A tyrosine on the β-sheet of PhnG, a phosphonate C-P lyase system protein from Hyphomicrobiales, lay where both a helix and a strand of a 70-residue minibinder met their target. Every structure and binding outcome described here was computed, and none was measured.

Target sequence: MTTRSERMTLLAASDPAELDKHWKEFDRHPSLKWTRRPQVGAIAVRGRASRTGSLFELGEMTVTRCSVEVDGVRGYSYVAGRNKRHAALAAVFDALAESDGLNRSQIERILADLQAKLDRRRAGKIARANTSVVDLQE

Starting binder sequence: SLAAAIQAILQLARLPPDADDEATMRLSPDAPVRGRKRPNGPPEVIVDARDLKVTLTYEDDVLDLTFEPR

Backbone model:
């Protein structure tokens, strides 16, 4: 069984165009209450060489966060980068997946489709990497 | 592979304070990722690579990475 954070990670890693397509095809669009409209921000990234080492700055990372309420259930997103629509869609699907509504089976099919597409992208990258290694060795 | 670990801790940190959640991912062939959010504690993600353990913690818009040899 997939945990909530694993589901949210899948949504953040998914192609926003695929999220958009699933949203447009969703059977019934519930009322959405945005508790935090998509907001672009930055986080500080620090590192250290051990638990006892001094913290040093590594840089900044741009993030977009969103929260929405669907039928009293909150959905959240925290997406790397500045794509506001991606963050909004991720939050909506998180809320739908957390609800006990009649749409459960449709949500499960959407998540399975997104996972399959992500797996294919990863398999394609591995295949291209292996081809590149062979080319370098020739 | 660190990018996906960062995504995982961001989601754990985004959950409500009272959430109890965990994440397990295989980001690359060699780097399992385990994440945990307990109701009373901050979120944590651990990446166990071949020669290195990376622990991610997140609080107040700061992501800390701790690198430890294995």
């Amino acid at each position: 069984m997939t945990t909530r954070s694993e589901r949210m990670t899948l949504l953040a890693a998914s192609d926003p165009a695929e999220l958009d397509k699933h949203w447009k095809e969703f059977d019934r669009h519930p009322s959405l209450k945005w508790t935090r409209r998509p907001q672009v921000g930055a986080i500080a990234v620090r590192g250290r060489a051990s638990r006892t080492g001094s913290l040093f700055e590594l840089g900044e990372m741009t993030v977009t966060r969103c929260s929405v309420e669907v039928d009293g259930v909150r959905g959240y997103s925290y997406v790397a980068g500045r794509n506001k629509r991606h963050a909004a869609l991720a939050a909506v699907f998180d809320a739908l997946a957390e609800s006990d509504g009649l749409n459960r089976s449709q949500i499960e099919r959407i998540l399975a489709d997104l996972q399959a597409k992500l797996d294919r992208r990863r398999a394609g990258k591995i295949a291209r990497a292996n081809t590149s290694v062979v080319d370098l060795q020739e | 592979s660190l990018a996906a670990a960062i995504q995982a801790i961001l989601q754990l940190a985004r959950l409500p304070p009272d959430a109890d959640d965990e994440a397990t991912m295989r980001l690359s062939p060699d780097a399992p990722v385990r994440g945990r959010k307990r109701p009373n504690g901050p979120p944590e993600v651990i990446v166990d690579a071949r020669d290195l353990k990376v622990t991610l913690t997140y609080e107040d818009d700061v992501l800390d990475l701790t690198f430890e040899p294995r």

That tyrosine, Tyr78, touched binder Leu10, Gln11, Arg14 and Tyr58. The binder's first helix and first strand also met the target's N-terminal helix, while its fifth strand paired with the target backbone from Ala44 to Arg48.

## Candidate 1: Q11R

In the Q11R variant, predicted recognition of the target was far poorer than in the starting design. Gln11, on the binder's first helix, had nestled among target Ser5, Met8, Thr9 and Tyr78, hydrogen-bonding to the tyrosine's backbone. Arginine yielded no reliable complex, perhaps because it was too long for that space.

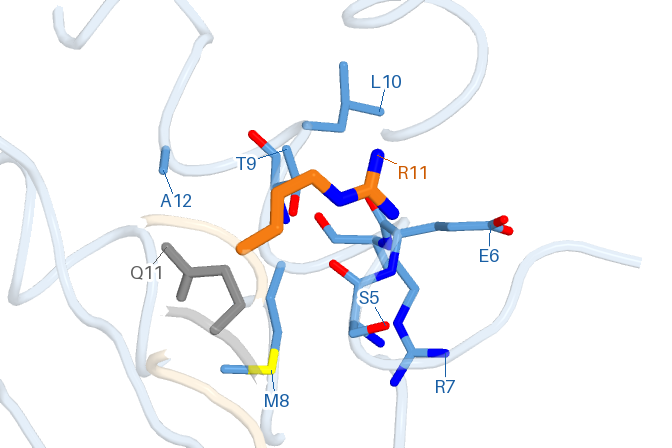
Q11R laid onto the earlier pose, with the old side chain gray, the new one orange, and target residues including Ser5, Met8 and Thr9 blue. Only one of the repeated predictions is pictured each time, with dashes for its possible hydrogen bonds; the discussion ignores those that don't recur across predictions.

## Candidate 2: D21L

Predicted affinity was greatly diminished by D21L. Asp21, on the binder's first strand, had hydrogen-bonded to target Thr3 and Ser5 and to the backbone of Arg4 and Ser5. A carboxylate suits the exposed amides at the start of a helix. Leucine offered no such bonds, which may explain why the binder could not be placed with confidence.

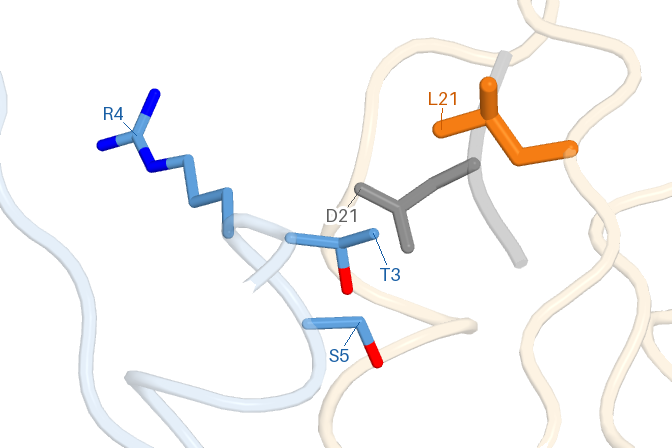
D21L beside target Thr3, Arg4 and Ser5.

## Candidate 3: L10A

Binding was modelled for L10A, which hurt it severely. Leu10 of the binder's first helix had rested against target Tyr78, and with alanine no dependable arrangement emerged. The shorter side chain probably removed needed hydrophobic cover from the ring.

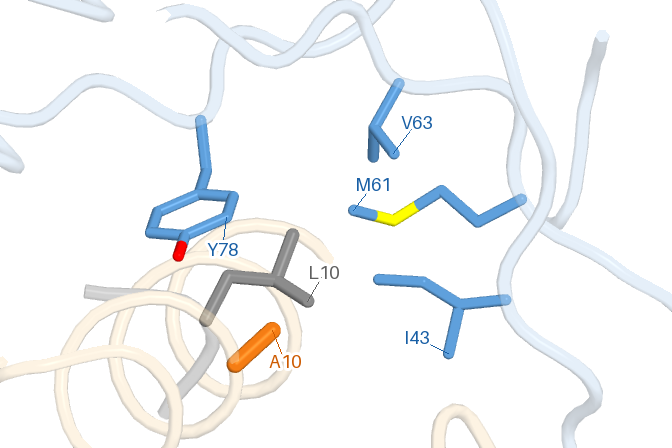
L10A with target Ile43, Met61, Val63 and Tyr78.

## Candidate 4: V62E

Once V62E was made, the predicted interaction was badly undermined. Val62, on the binder's fifth strand, had leaned on target Arg46. Glutamate might have been expected to pair with that arginine, yet the binding mode became uncertain, a loss the contacts did not explain.

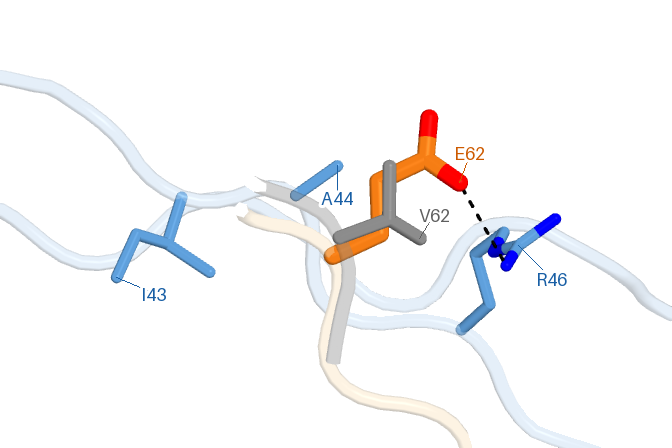
V62E near target Ile43, Ala44 and Arg46.

## Candidate 5: D64V

Computed recognition was much poorer in the D64V variant. Binder Asp64, further along the fifth strand, had lain against target Arg46 and formed a salt bridge with it. Valine gave no convincing complex, suggesting that a nonpolar side chain could not stand in for the charge pair.

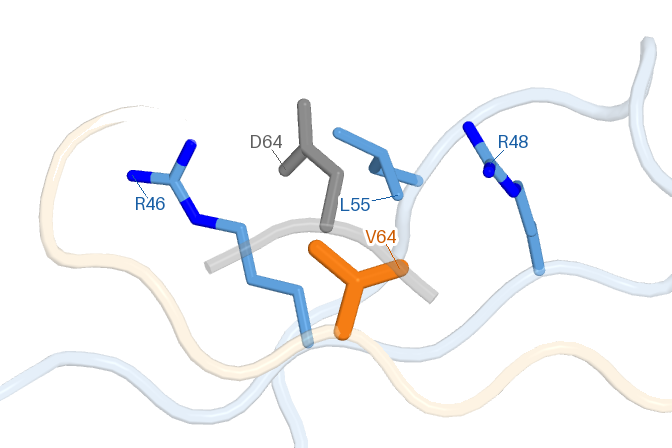
D64V with target Arg46, Arg48 and Leu55.

## Candidate 6: D21Q

With D21Q, expected affinity fell below that of the starting design. Binder Gln21 kept no lasting hold on the target, and the backbone hydrogen bonds from binder Glu22 to target Thr3 and from binder Thr24 to target Glu6 also vanished. The longer, neutral side chain apparently failed to anchor the strand.

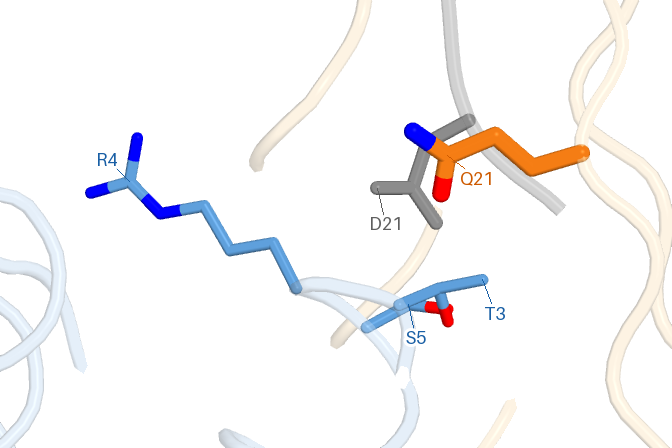
D21Q next to target Thr3, Arg4 and Ser5.

## Candidate 7: D21N

Binding was computed for D21N, which weakened it. Although close to aspartate in shape, binder Asn21 made no persistent target contact. Binder Glu22 lost its backbone bond to target Thr3, and binder Arg14 its packing against target Ser77. Together with leucine and glutamine, this result pointed to a need for negative charge.

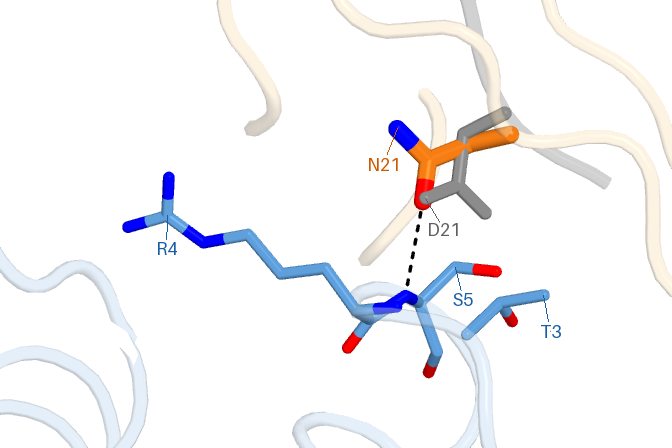
D21N alongside target Thr3, Arg4 and Ser5.

## Candidate 8: Q11W

After the Q11W swap, the modelled interaction was severely undermined. No trustworthy pose remained once tryptophan replaced the binder glutamine that had fitted between the target's helix and Tyr78. As with arginine, excess bulk was a plausible cause.

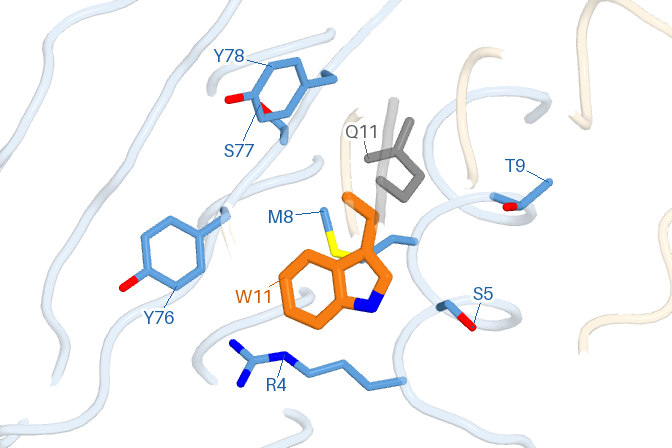
Q11W among target residues including Ser5, Met8, Thr9 and Tyr78.

## Candidate 9: R14A

In the R14A variant, predicted recognition improved, making it the best design so far. Arg14, on the binder's first helix, had touched target Met8, Tyr76, Ser77 and Tyr78 and hydrogen-bonded to the backbone of Cys66 and Ser77, but it had also sat near target Arg36. Alanine kept only the Tyr78 contact. Binder Asp61 also lost its salt bridge to target Arg65, and binder Glu68 its packing against target Arg51. Relief of charge repulsion or crowding may have outweighed these losses.

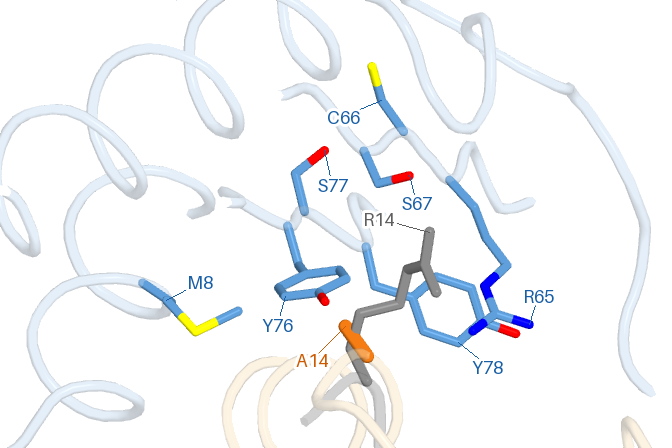
R14A with target residues including Met8, Tyr76, Ser77 and Tyr78.

## Candidate 10: R50P

Computed affinity improved further with R50P, which was carried forward alongside R14A. Neither residue at this binder loop position engaged the target consistently, although binder Asp64 regained its packing against target Arg46. Proline may have stiffened the loop, but no direct contact accounted for the gain.

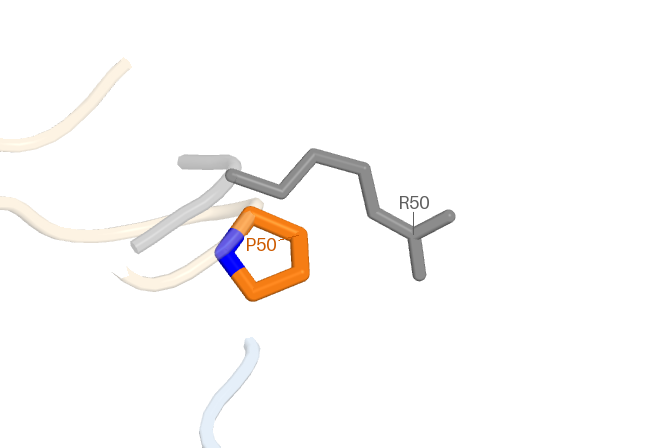
R50P, with no target residue close enough to be drawn.

## Candidate 11: V62R

V62R neither helped nor hurt predicted binding appreciably relative to the best design so far, and it was not kept. Like valine, binder Arg62 lay against target Arg46, despite their like charges. Since glutamate had fared far worse here, albeit in the starting design, simple charge pairing did not seem to govern this position.

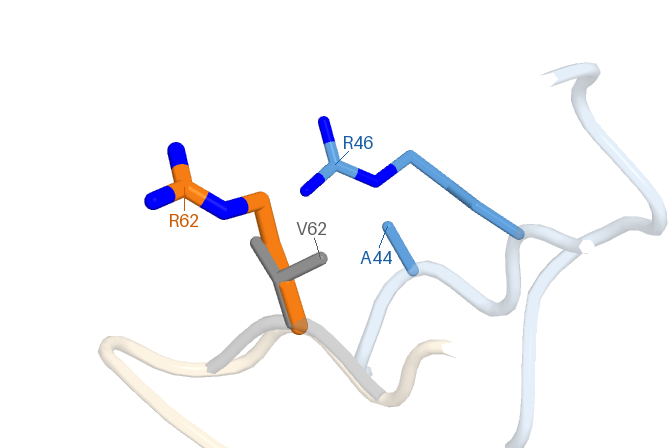
V62R beside target Ala44 and Arg46.

## Candidate 12: L12K

Once L12K was introduced, the computed interaction was sharply weakened. Leu12, on the binder's first helix, had packed against target Ser5, whereas lysine hydrogen-bonded to it. Binder Asp21 and Met25 gained contacts with the target helix, but binder Ala13 left target Tyr78, and binder Glu22 lost its backbone bonds to target Thr3 and Ser5. The polar contact may have come at the cost of a poorer fit nearby.

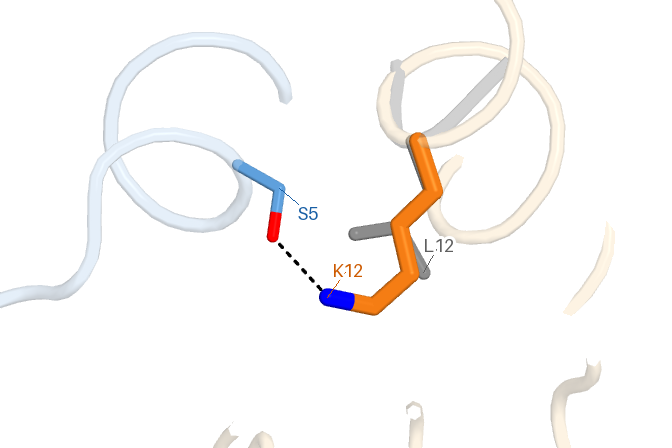
L12K next to target Ser5.

## Candidate 13: S1N

Predicted recognition by the S1N variant roughly equalled that of the best design so far. Neither serine nor asparagine at the binder's N-terminus made a stable target contact, and serine was retained.

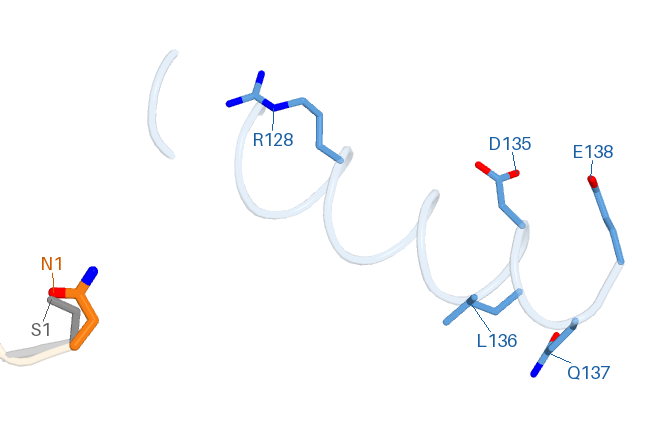
S1N with target Arg128 and Asp135 through Glu138.

## Candidate 14: Q11T

Modelled affinity was about unchanged by Q11T, which was not adopted. Binder Thr11 gave up glutamine's contacts with target Tyr78 but touched Ser5 and Met8 and hydrogen-bonded to Thr9. Binder Gln7, a helical turn away, now met target Ala12 and bonded to the backbone of Tyr78 and Ala80. Unlike the bulky replacements, threonine seemed to fit and to let a neighbour compensate.

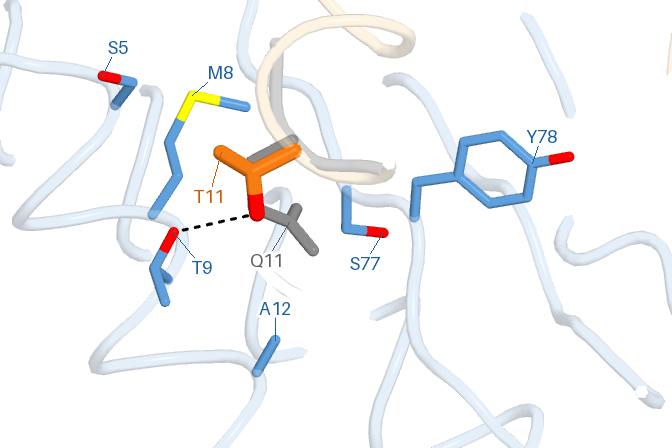
Q11T among target residues including Ser5, Met8, Thr9 and Tyr78.

## Candidate 15: D61N

Binding was predicted for D61N, which made little difference and was set aside. Both residues in this binder loop formed a backbone-to-backbone hydrogen bond with target Ala44, a contact that presumably needed no side-chain charge.

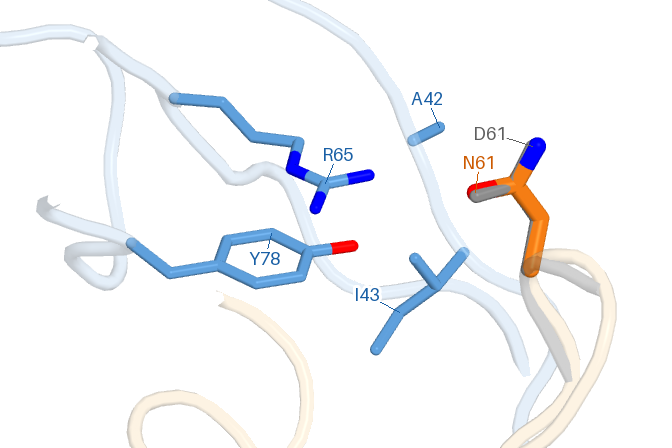
D61N near target Ala42, Ile43, Arg65 and Tyr78.

## Candidate 16: A8M

Once A8M was made, the predicted interaction was strengthened, and the swap was kept. Methionine on the binder's first helix only grazed target Thr9, as alanine had, while binder Glu22 lost a backbone bond to target Ser5. The contacts left the improvement unexplained.

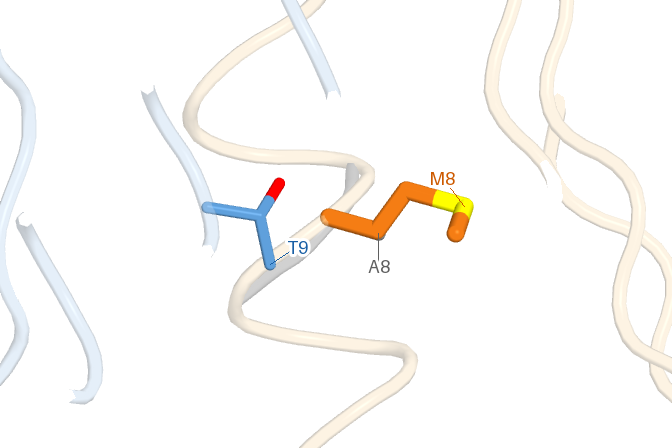
A8M beside target Thr9.

## The best design and the target's preferences

The best design overall combined A8M, R14A and R50P. Its interface was confidently modelled, and it was predicted to bind far better than the starting design.

Final binder sequence: SLAAAIQMILQLAALPPDADDEATMRLSPDAPVRGRKRPNGPPEVIVDAPDLKVTLTYEDDVLDLTFEPR

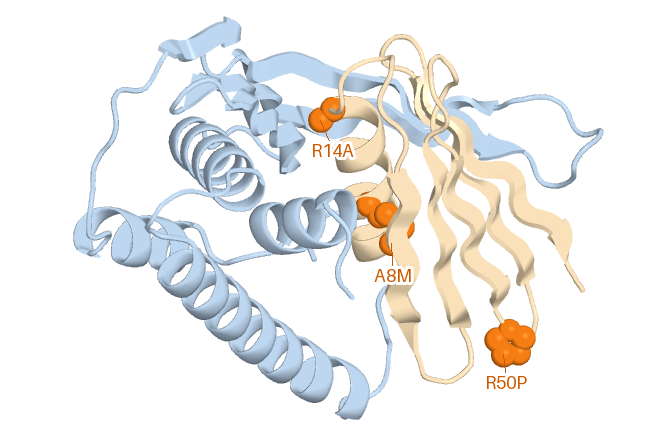
The whole final complex, with the target pale blue, the binder pale orange, and the side chains changed by A8M, R14A and R50P as orange spheres.

The predictions favored a binder that covered target Tyr78 while holding both the N-terminal helix and the strand around Arg46. On the binder's first helix, this meant hydrophobic leucines at positions 10 and 12, and a modest polar residue, glutamine or threonine, at 11. Alanine was preferred to arginine at 14. On the binder's strands, the preferred side chains were aspartate at 21, against the start of the target helix, and aspartate at 64, opposite target Arg46, with backbone pairing through binder Leu63, Leu65 and Phe67. Binder Met8 and Pro50 were favored for less evident reasons, and positions 1 and 61 tolerated asparagine.

The predictions disfavored shrinking binder position 10 to alanine, adding bulk at 11, placing lysine at 12 or glutamate at 62, and removing the carboxylate at 21 or 64.